Design notes: a nanobody against a DUF1883 domain-containing protein

The target is a DUF1883 domain-containing protein from Citrobacter.

Target sequence: MSHIHSREHMDDGNVVTVQCSHQINVLLMDDSNYSSYKRGGRCTYYGGFYERFPANIAVPHSGFWNVVLALPAGHRANIRYSINVI

Starting nanobody, numbered sequentially along the chain: QVQLVESGGGLVQAGGSLRLSCAASGFTVYKYRMYWYRQAPGKEREWVAAIRPGSDIGRYADSVKGRFTISRDNAKNTVYLQMNSLKPEDTAVYYCNVSIRRGAPLYTMYWGQGTQVTVSA

Computed backbone of the complex, before any changes:
Amino acid sequence: MSHIHSREHMDDGNVVTVQCSHQINVLLMDDSNYSSYKRGGRCTYYGGFYERFPANIAVPHSGFWNVVLALPAGHRANIRYSINVI
Amino acid sequence: QVQLVESGGGLVQAGGSLRLSCAASGFTVYKYRMYWYRQAPGKEREWVAAIRPGSDIGRYADSVKGRFTISRDNAKNTVYLQMNSLKPEDTAVYYCNVSIRRGAPLYTMYWGQGTQVTVSA
């Protein structure tokens, strides 16, 4: 599926902060659920659909996490965004 | 348990119409944002349309805007995709999709098995 993806190591207590010019799904998932997401399978995630920004998602535990911004068709050519871990 | 079953696909000539159905069980379609996606051979699955929870307001990918309409029938717990003015590039397997809240603060994303739409020139 067409999406923006960032993978980073994050610690318990961190917050993923996303800014975006468009309403969009912002998903936070571990590696196994991200693999299922890419295959179009059942997956479990934190986050959801955001209409206003910043979108803030608490990191549940230390490890590598995948941030996904799920775009409408037409891809990210006109979408301005930032993803930060604080 | 959560289940999504798509139907209504088939072979149609360019310019024709089809209506897809997604029969849902294990949750109330009115309470959740419901999606249609499609996947053409050799391509990634792409978003097509969404319908807002609690309303009839739909959103659409640019490639289908003005031709496709998403709707739902709450009594039948079913979501529809009306596809008009079909083009060969609309040929794909069409999937129904929902994310259901699992306790705090998790969601699980579910997919149907898909229904094939083939648009001949």

Every structure and every outcome below is computed by a prediction model; nothing here has been measured at the bench, and whether any of these designs really binds is unknown.

1. The first mutant carries one swap in CDR1, Tyr35 to Phe. In the starting nanobody, Tyr35 makes only marginal contact with the target's Asn25 and Phe49. The mutant comes out ahead of the parent sequence in the prediction, so it becomes the new parent. Phe35 now packs firmly against both target residues. Nearby, the binder's Trp47 also reaches the target's Phe49, while Glu44 and Arg45 pick up contacts with the target's Ser2. A likely reason is that losing the hydroxyl leaves a wholly nonpolar ring, better suited to lying against the target's phenylalanine.

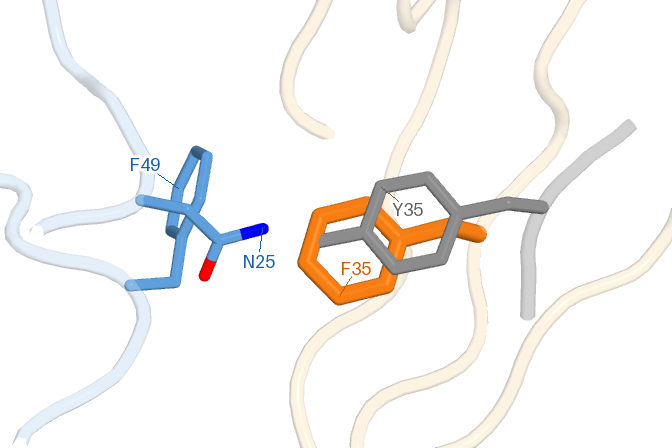
Close-up of Tyr35 to Phe, with the old side chain in gray, the new one in orange, and the target's Asn25 and Phe49 in blue. These views use one predicted model apiece and draw its polar contacts as dashes; a bond that most other predictions lack is treated as absent in the text.

2. Next comes a swap in CDR3, Pro105 to Gly. The proline rests against the target's Tyr46, a contact that a glycine, having no side chain, can hardly replace. The mutant is a better predicted binder than its parent and is carried forward. Gly105 gives up Tyr46 but forms a backbone-to-backbone hydrogen bond with the target's Gly47. Proline's ring restrains the backbone, whereas glycine is flexible, so the inference is that a looser loop settles more easily against this strand edge.

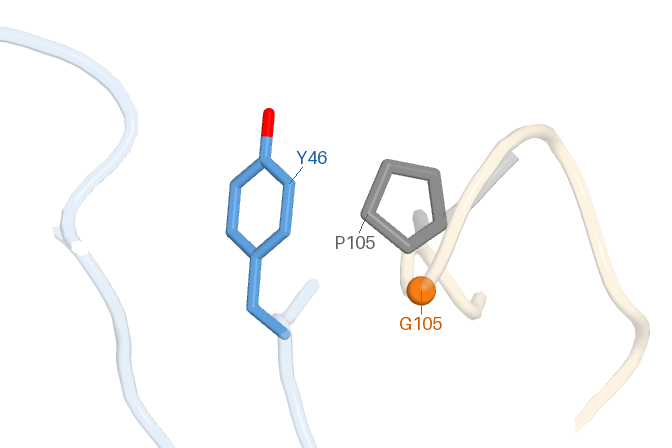
Close-up of Pro105 to Gly, with the target's Tyr46.

3. This mutant has the swap Arg33 to Pro, in CDR1. In the parent sequence, Arg33 packs on the target's Phe49 and forms a salt bridge with the target's Glu51. The mutant scores below the parent, which stays in place. Pro33 keeps no steady contact with the target, and the neighboring Phe35 loses its packing on Phe49 as well. Proline is short and uncharged, so it probably can neither reach the aromatic ring nor answer the acid.

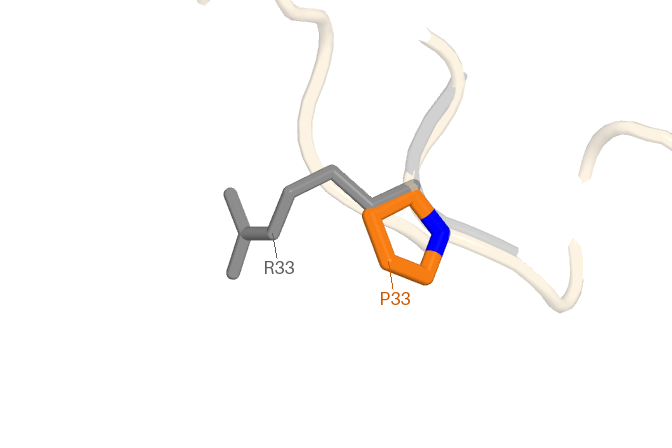
Close-up of Arg33 to Pro, with the old binder laid onto the new pose.

4. Position 105 in CDR3 returns, this time as Gly105 to Arg. The glycine holds the backbone-to-backbone hydrogen bond with the target's Gly47. By the model, the mutant is less likely to bind than the parent sequence, and it is set aside. Arg105 does find partners: it packs on the target's Tyr46, and its side chain hydrogen-bonds to the backbone of the target's Ala58. The bond to Gly47 is gone, however. New contacts do not guarantee a better prediction, and a large, charged side chain may simply cost the loop the freedom that glycine gives it.

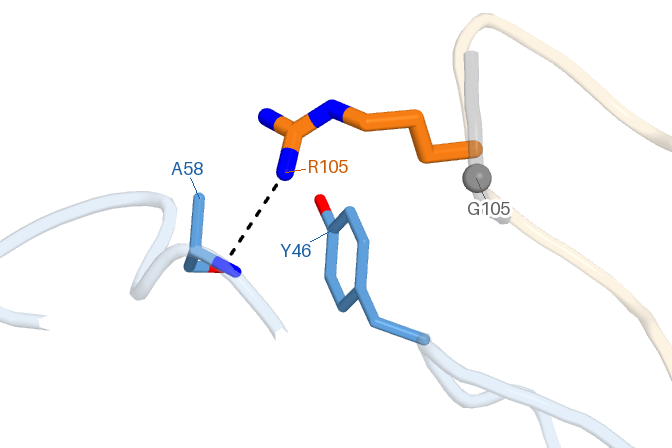
Close-up of Gly105 to Arg, with the target's Tyr46 and Ala58.

5. Three swaps arrive together: Arg33 to Phe and Phe35 to Tyr in CDR1, and Gly58 to Thr in CDR2. Arg33 touches the target's Phe49 and Glu51, Phe35 packs on Phe49, and Gly58 has no steady contact. The triple mutant falls behind the parent sequence in the prediction, so the parent remains. None of the three new residues holds a steady contact, and Trp47 loses its packing on Phe49 too. The emptied surface around Phe49 may explain the drop, but the swaps cannot be judged separately.

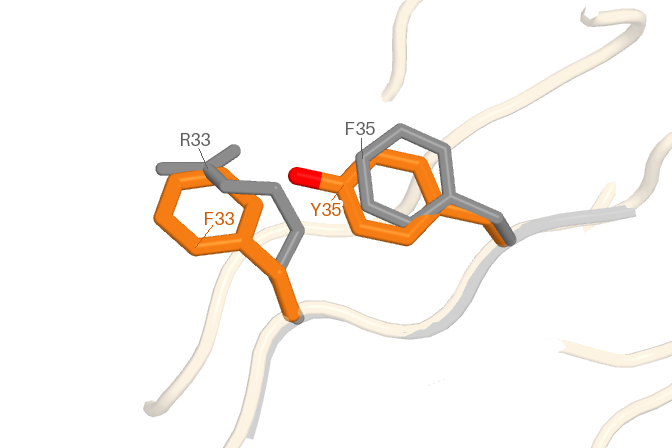
Close-up of Arg33 to Phe and Phe35 to Tyr, with the old binder laid onto the new pose.

6. In CDR2, the swap is Arg59 to His. Arg59 packs on and hydrogen-bonds to the target's Gln23, and it forms a salt bridge with Glu51. The mutant scores level with the parent sequence, which is kept. His59 still packs on and hydrogen-bonds to Gln23, replaces the salt bridge with a hydrogen bond to Glu51, and also lies against Phe49. Histidine is polar and aromatic, so it can plausibly make up for the charge interaction that is lost.

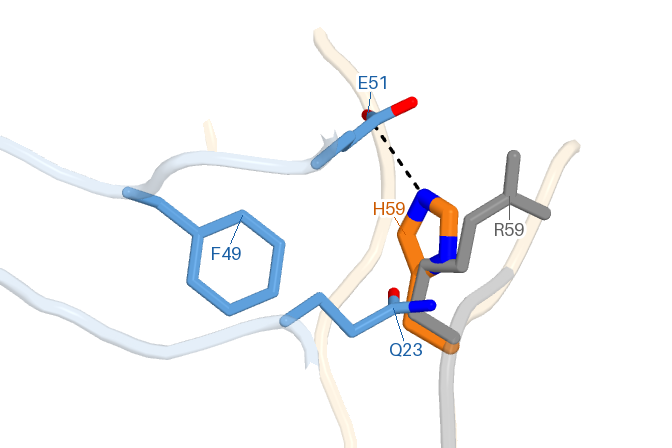
Close-up of Arg59 to His, with the target's Gln23, Phe49 and Glu51.

7. Arg33 in CDR1 is now swapped to Gly. The parent's arginine is still the residue that packs on the target's Phe49 and pairs with Glu51. The result is a poorer predicted binder, and the parent sequence stands. Gly33 has no steady contact with the target, and Phe35 again drops away from Phe49. With no side chain at all, glycine leaves both target residues without a partner here, which is the probable cause.

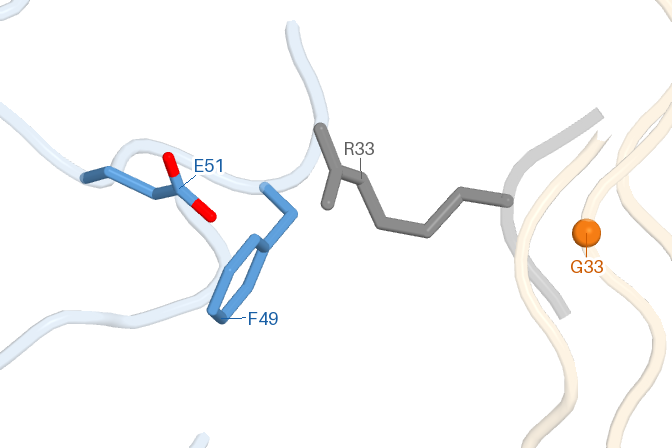
Close-up of Arg33 to Gly, with the target's Phe49 and Glu51.

8. The next mutant changes Ser99 to Ile, near the start of CDR3. Ser99 packs on the target's Tyr45 and hydrogen-bonds to it. The mutant scores far below the parent sequence and is not carried forward. Ile99 makes only a glancing contact with Tyr45, and the whole pose shifts, taking Arg33 and Phe35 off Phe49. Isoleucine is bulkier than serine and cannot hydrogen-bond through its side chain, so crowding at this tight spot is a reasonable inference.

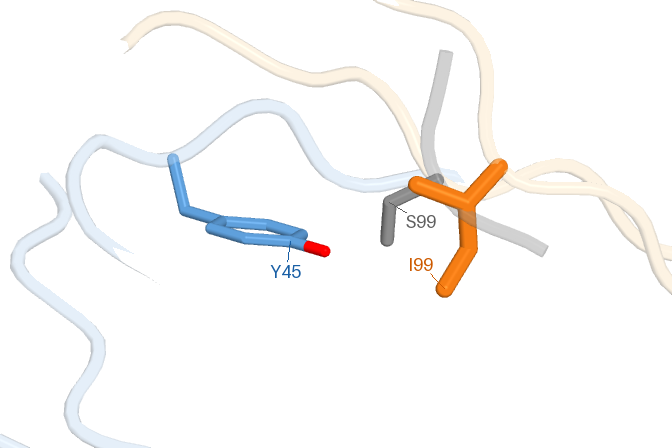
Close-up of Ser99 to Ile, with the target's Tyr45.

9. Three CDR3 swaps are combined: Ser99 to Leu, Tyr107 to Ile and Tyr110 to Ile. Ser99 and Tyr107 both meet the target's Tyr45, the latter partly through a backbone-to-backbone hydrogen bond, while Tyr110 packs on the target's Arg42. By the model, this mutant is far less likely to bind than the parent sequence, which stays. The model gives no reliable placement, so there are no new contacts to read. Replacing three polar side chains with greasy ones may suit this surface badly, but the individual shares remain unknown.

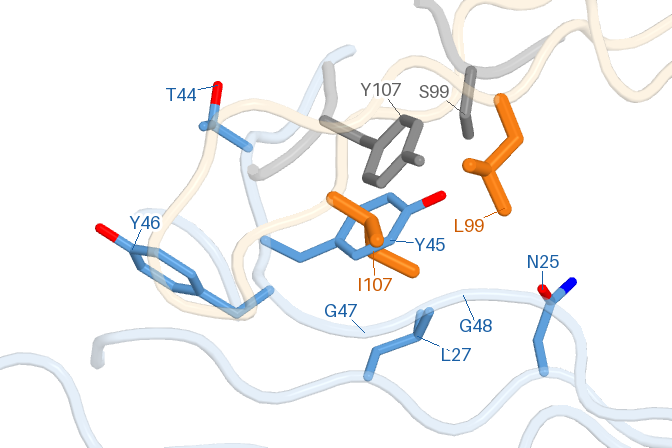
Close-up of Tyr107 to Ile and Ser99 to Leu, the variant laid onto the earlier design's pose, with target residues including Thr44, Tyr45, Tyr46 and Gly47.

10. Here Arg33 in CDR1 becomes Leu. As before, the arginine it replaces packs on the target's Phe49 and forms a salt bridge with Glu51. The prediction puts the mutant about even with the parent sequence, and the parent is retained. Leu33 loses the charge but still packs on Phe49, and Trp47 and the binder's Ala50 add contacts nearby. Leucine is nonpolar and long enough to cover the ring, which probably offsets the missing salt bridge.

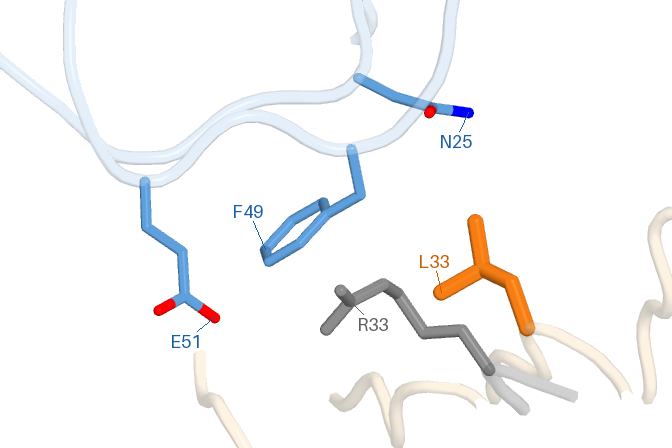
Close-up of Arg33 to Leu, with the target's Asn25, Phe49 and Glu51.

11. Another triple mutant joins Phe35 to Trp in CDR1 with Tyr107 to His and Thr108 to Pro in CDR3. Phe35 packs on the target's Phe49, Tyr107 engages Tyr45, and Thr108 packs on Arg42 and hydrogen-bonds to Thr44. The mutant comes out far behind in the prediction, leaving the parent sequence unchanged. No trustworthy pose emerges. A rigid proline in the middle of the contacting CDR3 stretch is one plausible culprit, though the three swaps cannot be told apart.

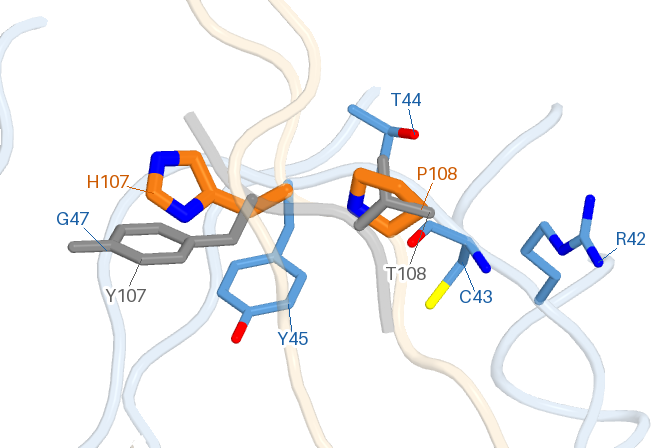
Close-up of Tyr107 to His and Thr108 to Pro, the variant laid onto the earlier design's pose, with the target's Arg42, Cys43, Thr44, Tyr45 and Gly47.

12. Phe35 in CDR1 is swapped to Leu on its own. The phenylalanine packs on the target's Phe49. The mutant scores below the parent sequence, so nothing is carried forward. Leu35 has no steady contact, Trp47 leaves Phe49, and Arg33 loses its salt bridge with Glu51. Leucine is nonpolar too, but it is smaller and lacks an aromatic ring, which suggests that greasiness alone is not enough here.

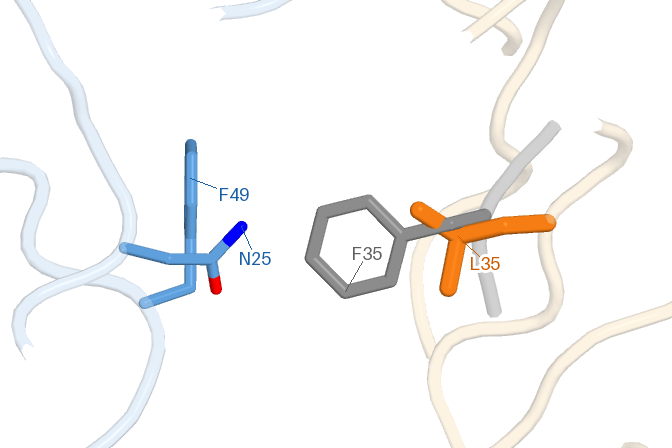
Close-up of Phe35 to Leu, with the target's Asn25 and Phe49.

13. This mutant combines Arg52 to Asn and Arg59 to Met in CDR2 with Ser99 to Tyr in CDR3. Both arginines form salt bridges with the target's Glu51, Arg59 also holds Gln23, and Ser99 contacts Tyr45. It is a much poorer predicted binder, and the parent sequence is kept. The model settles on no dependable pose. Removing two positive charges that face an acid probably hurts, but the larger residue at 99 may matter as much.

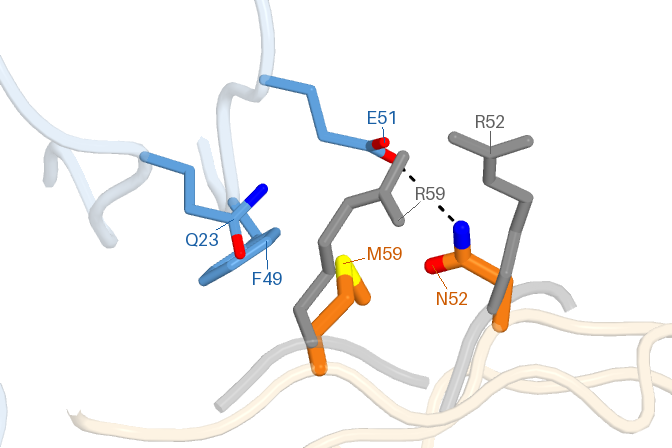
Close-up of Arg59 to Met and Arg52 to Asn, with the target's Gln23, Phe49 and Glu51.

14. A single CDR3 swap follows, Thr108 to Phe. Thr108 packs on the target's Arg42 and hydrogen-bonds to Thr44. The mutant lands far below the parent sequence and is dropped. Again there is no reliable pose, so contacts cannot explain the result directly. Phenylalanine is bulky and cannot hydrogen-bond through its side chain, a likely handicap between a charged and a polar neighbor.

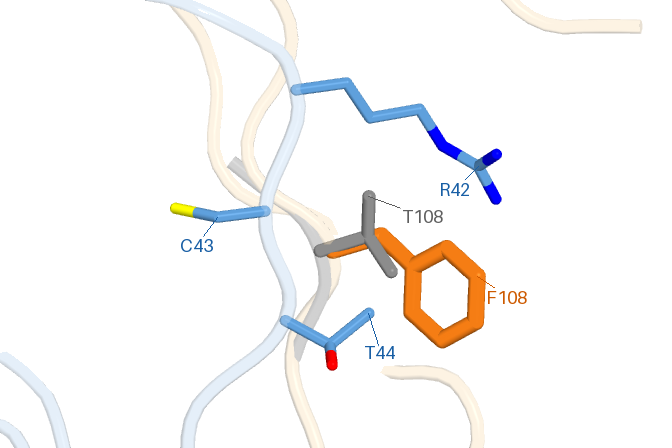
Close-up of Thr108 to Phe, with the target's Arg42, Cys43 and Thr44.

15. Three CDR3 swaps come together: Ser99 to Gly, Tyr107 to Asn and Thr108 to Glu. Ser99 packs on and hydrogen-bonds to the target's Tyr45, Tyr107 pairs with Tyr45 through the backbone and packs on it, and Thr108 meets Arg42 and Thr44. The mutant is more likely to bind than its parent, by the model, and becomes the new parent sequence. Gly99 barely grazes Tyr45. Asn107 keeps the earlier contacts and adds a side-chain hydrogen bond to the backbone of Gly47, while Gly105 loses its own bond there. Glu108 forms a salt bridge with Arg42, an attraction of opposite charges that may help, although the gain belongs to the set.

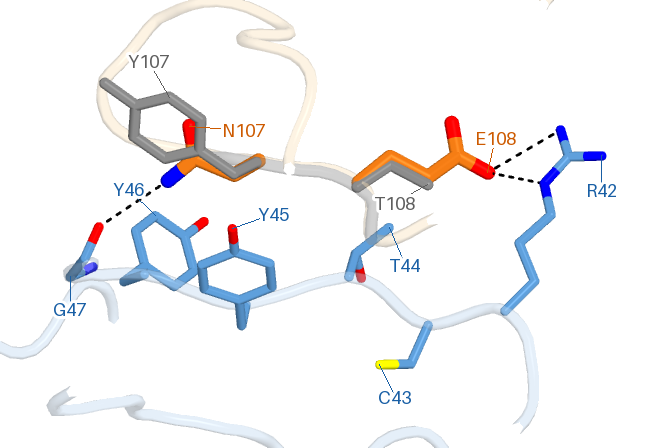
Close-up of Tyr107 to Asn and Thr108 to Glu, with the target's Arg42, Cys43, Thr44, Tyr45, Tyr46 and Gly47.

16. The swap here is Tyr110 to Phe, at the end of CDR3. In the current parent, Tyr110 packs on the target's Arg42 and hydrogen-bonds to it. The mutant is predicted to bind about as well as the parent sequence, which is retained. Phe110 loses the hydrogen bond but still packs on Arg42. The aromatic ring probably does most of the work.

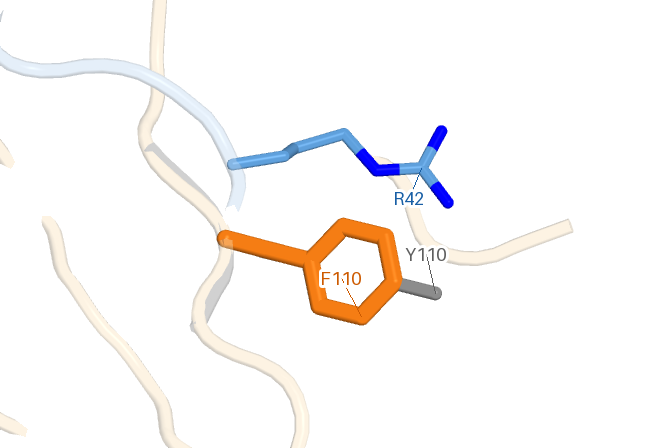
Close-up of Tyr110 to Phe, with the target's Arg42.

The best design overall is therefore the triple mutant of paragraph 15, which also carries Phe35 and Gly105 from earlier. It is predicted to be a far better binder than the starting nanobody.

Final sequence: QVQLVESGGGLVQAGGSLRLSCAASGFTVYKYRMFWYRQAPGKEREWVAAIRPGSDIGRYADSVKGRFTISRDNAKNTVYLQMNSLKPEDTAVYYCNVGIRRGAGLNEMYWGQGTQVTVSA

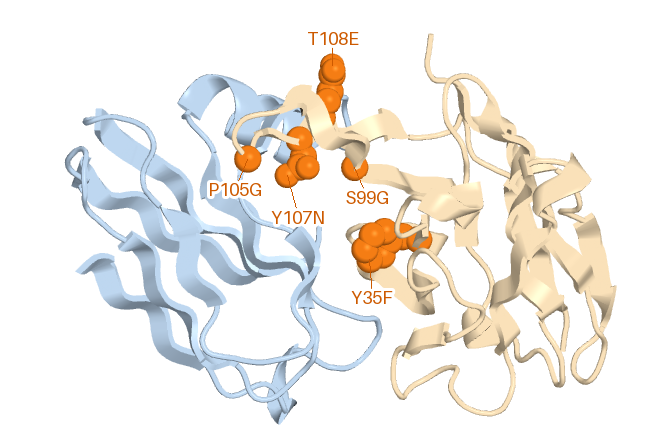
The whole final complex, with the target in pale blue, the binder in pale orange, and the side chains that differ from the start as orange spheres.

What does this target want from a binder? Around the target's Phe49, the predictions favor phenylalanine at position 35, ahead of tyrosine or leucine, and a side chain at 33 that can cover the ring. Arginine and leucine do about equally well there, while proline and glycine fall short. Toward Glu51 and Gln23, position 59 needs a polar side chain able to hydrogen-bond, with arginine and histidine on a par; Arg52 adds a second positive charge, though it is changed only in company.

Along the target's strand from Arg42 to Gly47, position 105 favors glycine over proline or arginine. Position 99 appears to want something small, since isoleucine alone is costly. Glutamate at 108 suits the positive Arg42, and asparagine at 107 can reach Gly47, but both arrive together with Gly99, so their separate worth is open. Position 110 keeps its value with either tyrosine or phenylalanine. Framework residues Glu44, Arg45, Trp47 and Trp111 also carry much of the modelled interface, but they are never varied, so their importance is untested.

What the predictions advise against is bulk at 99, phenylalanine at 108, and short residues at 33 that abandon Phe49.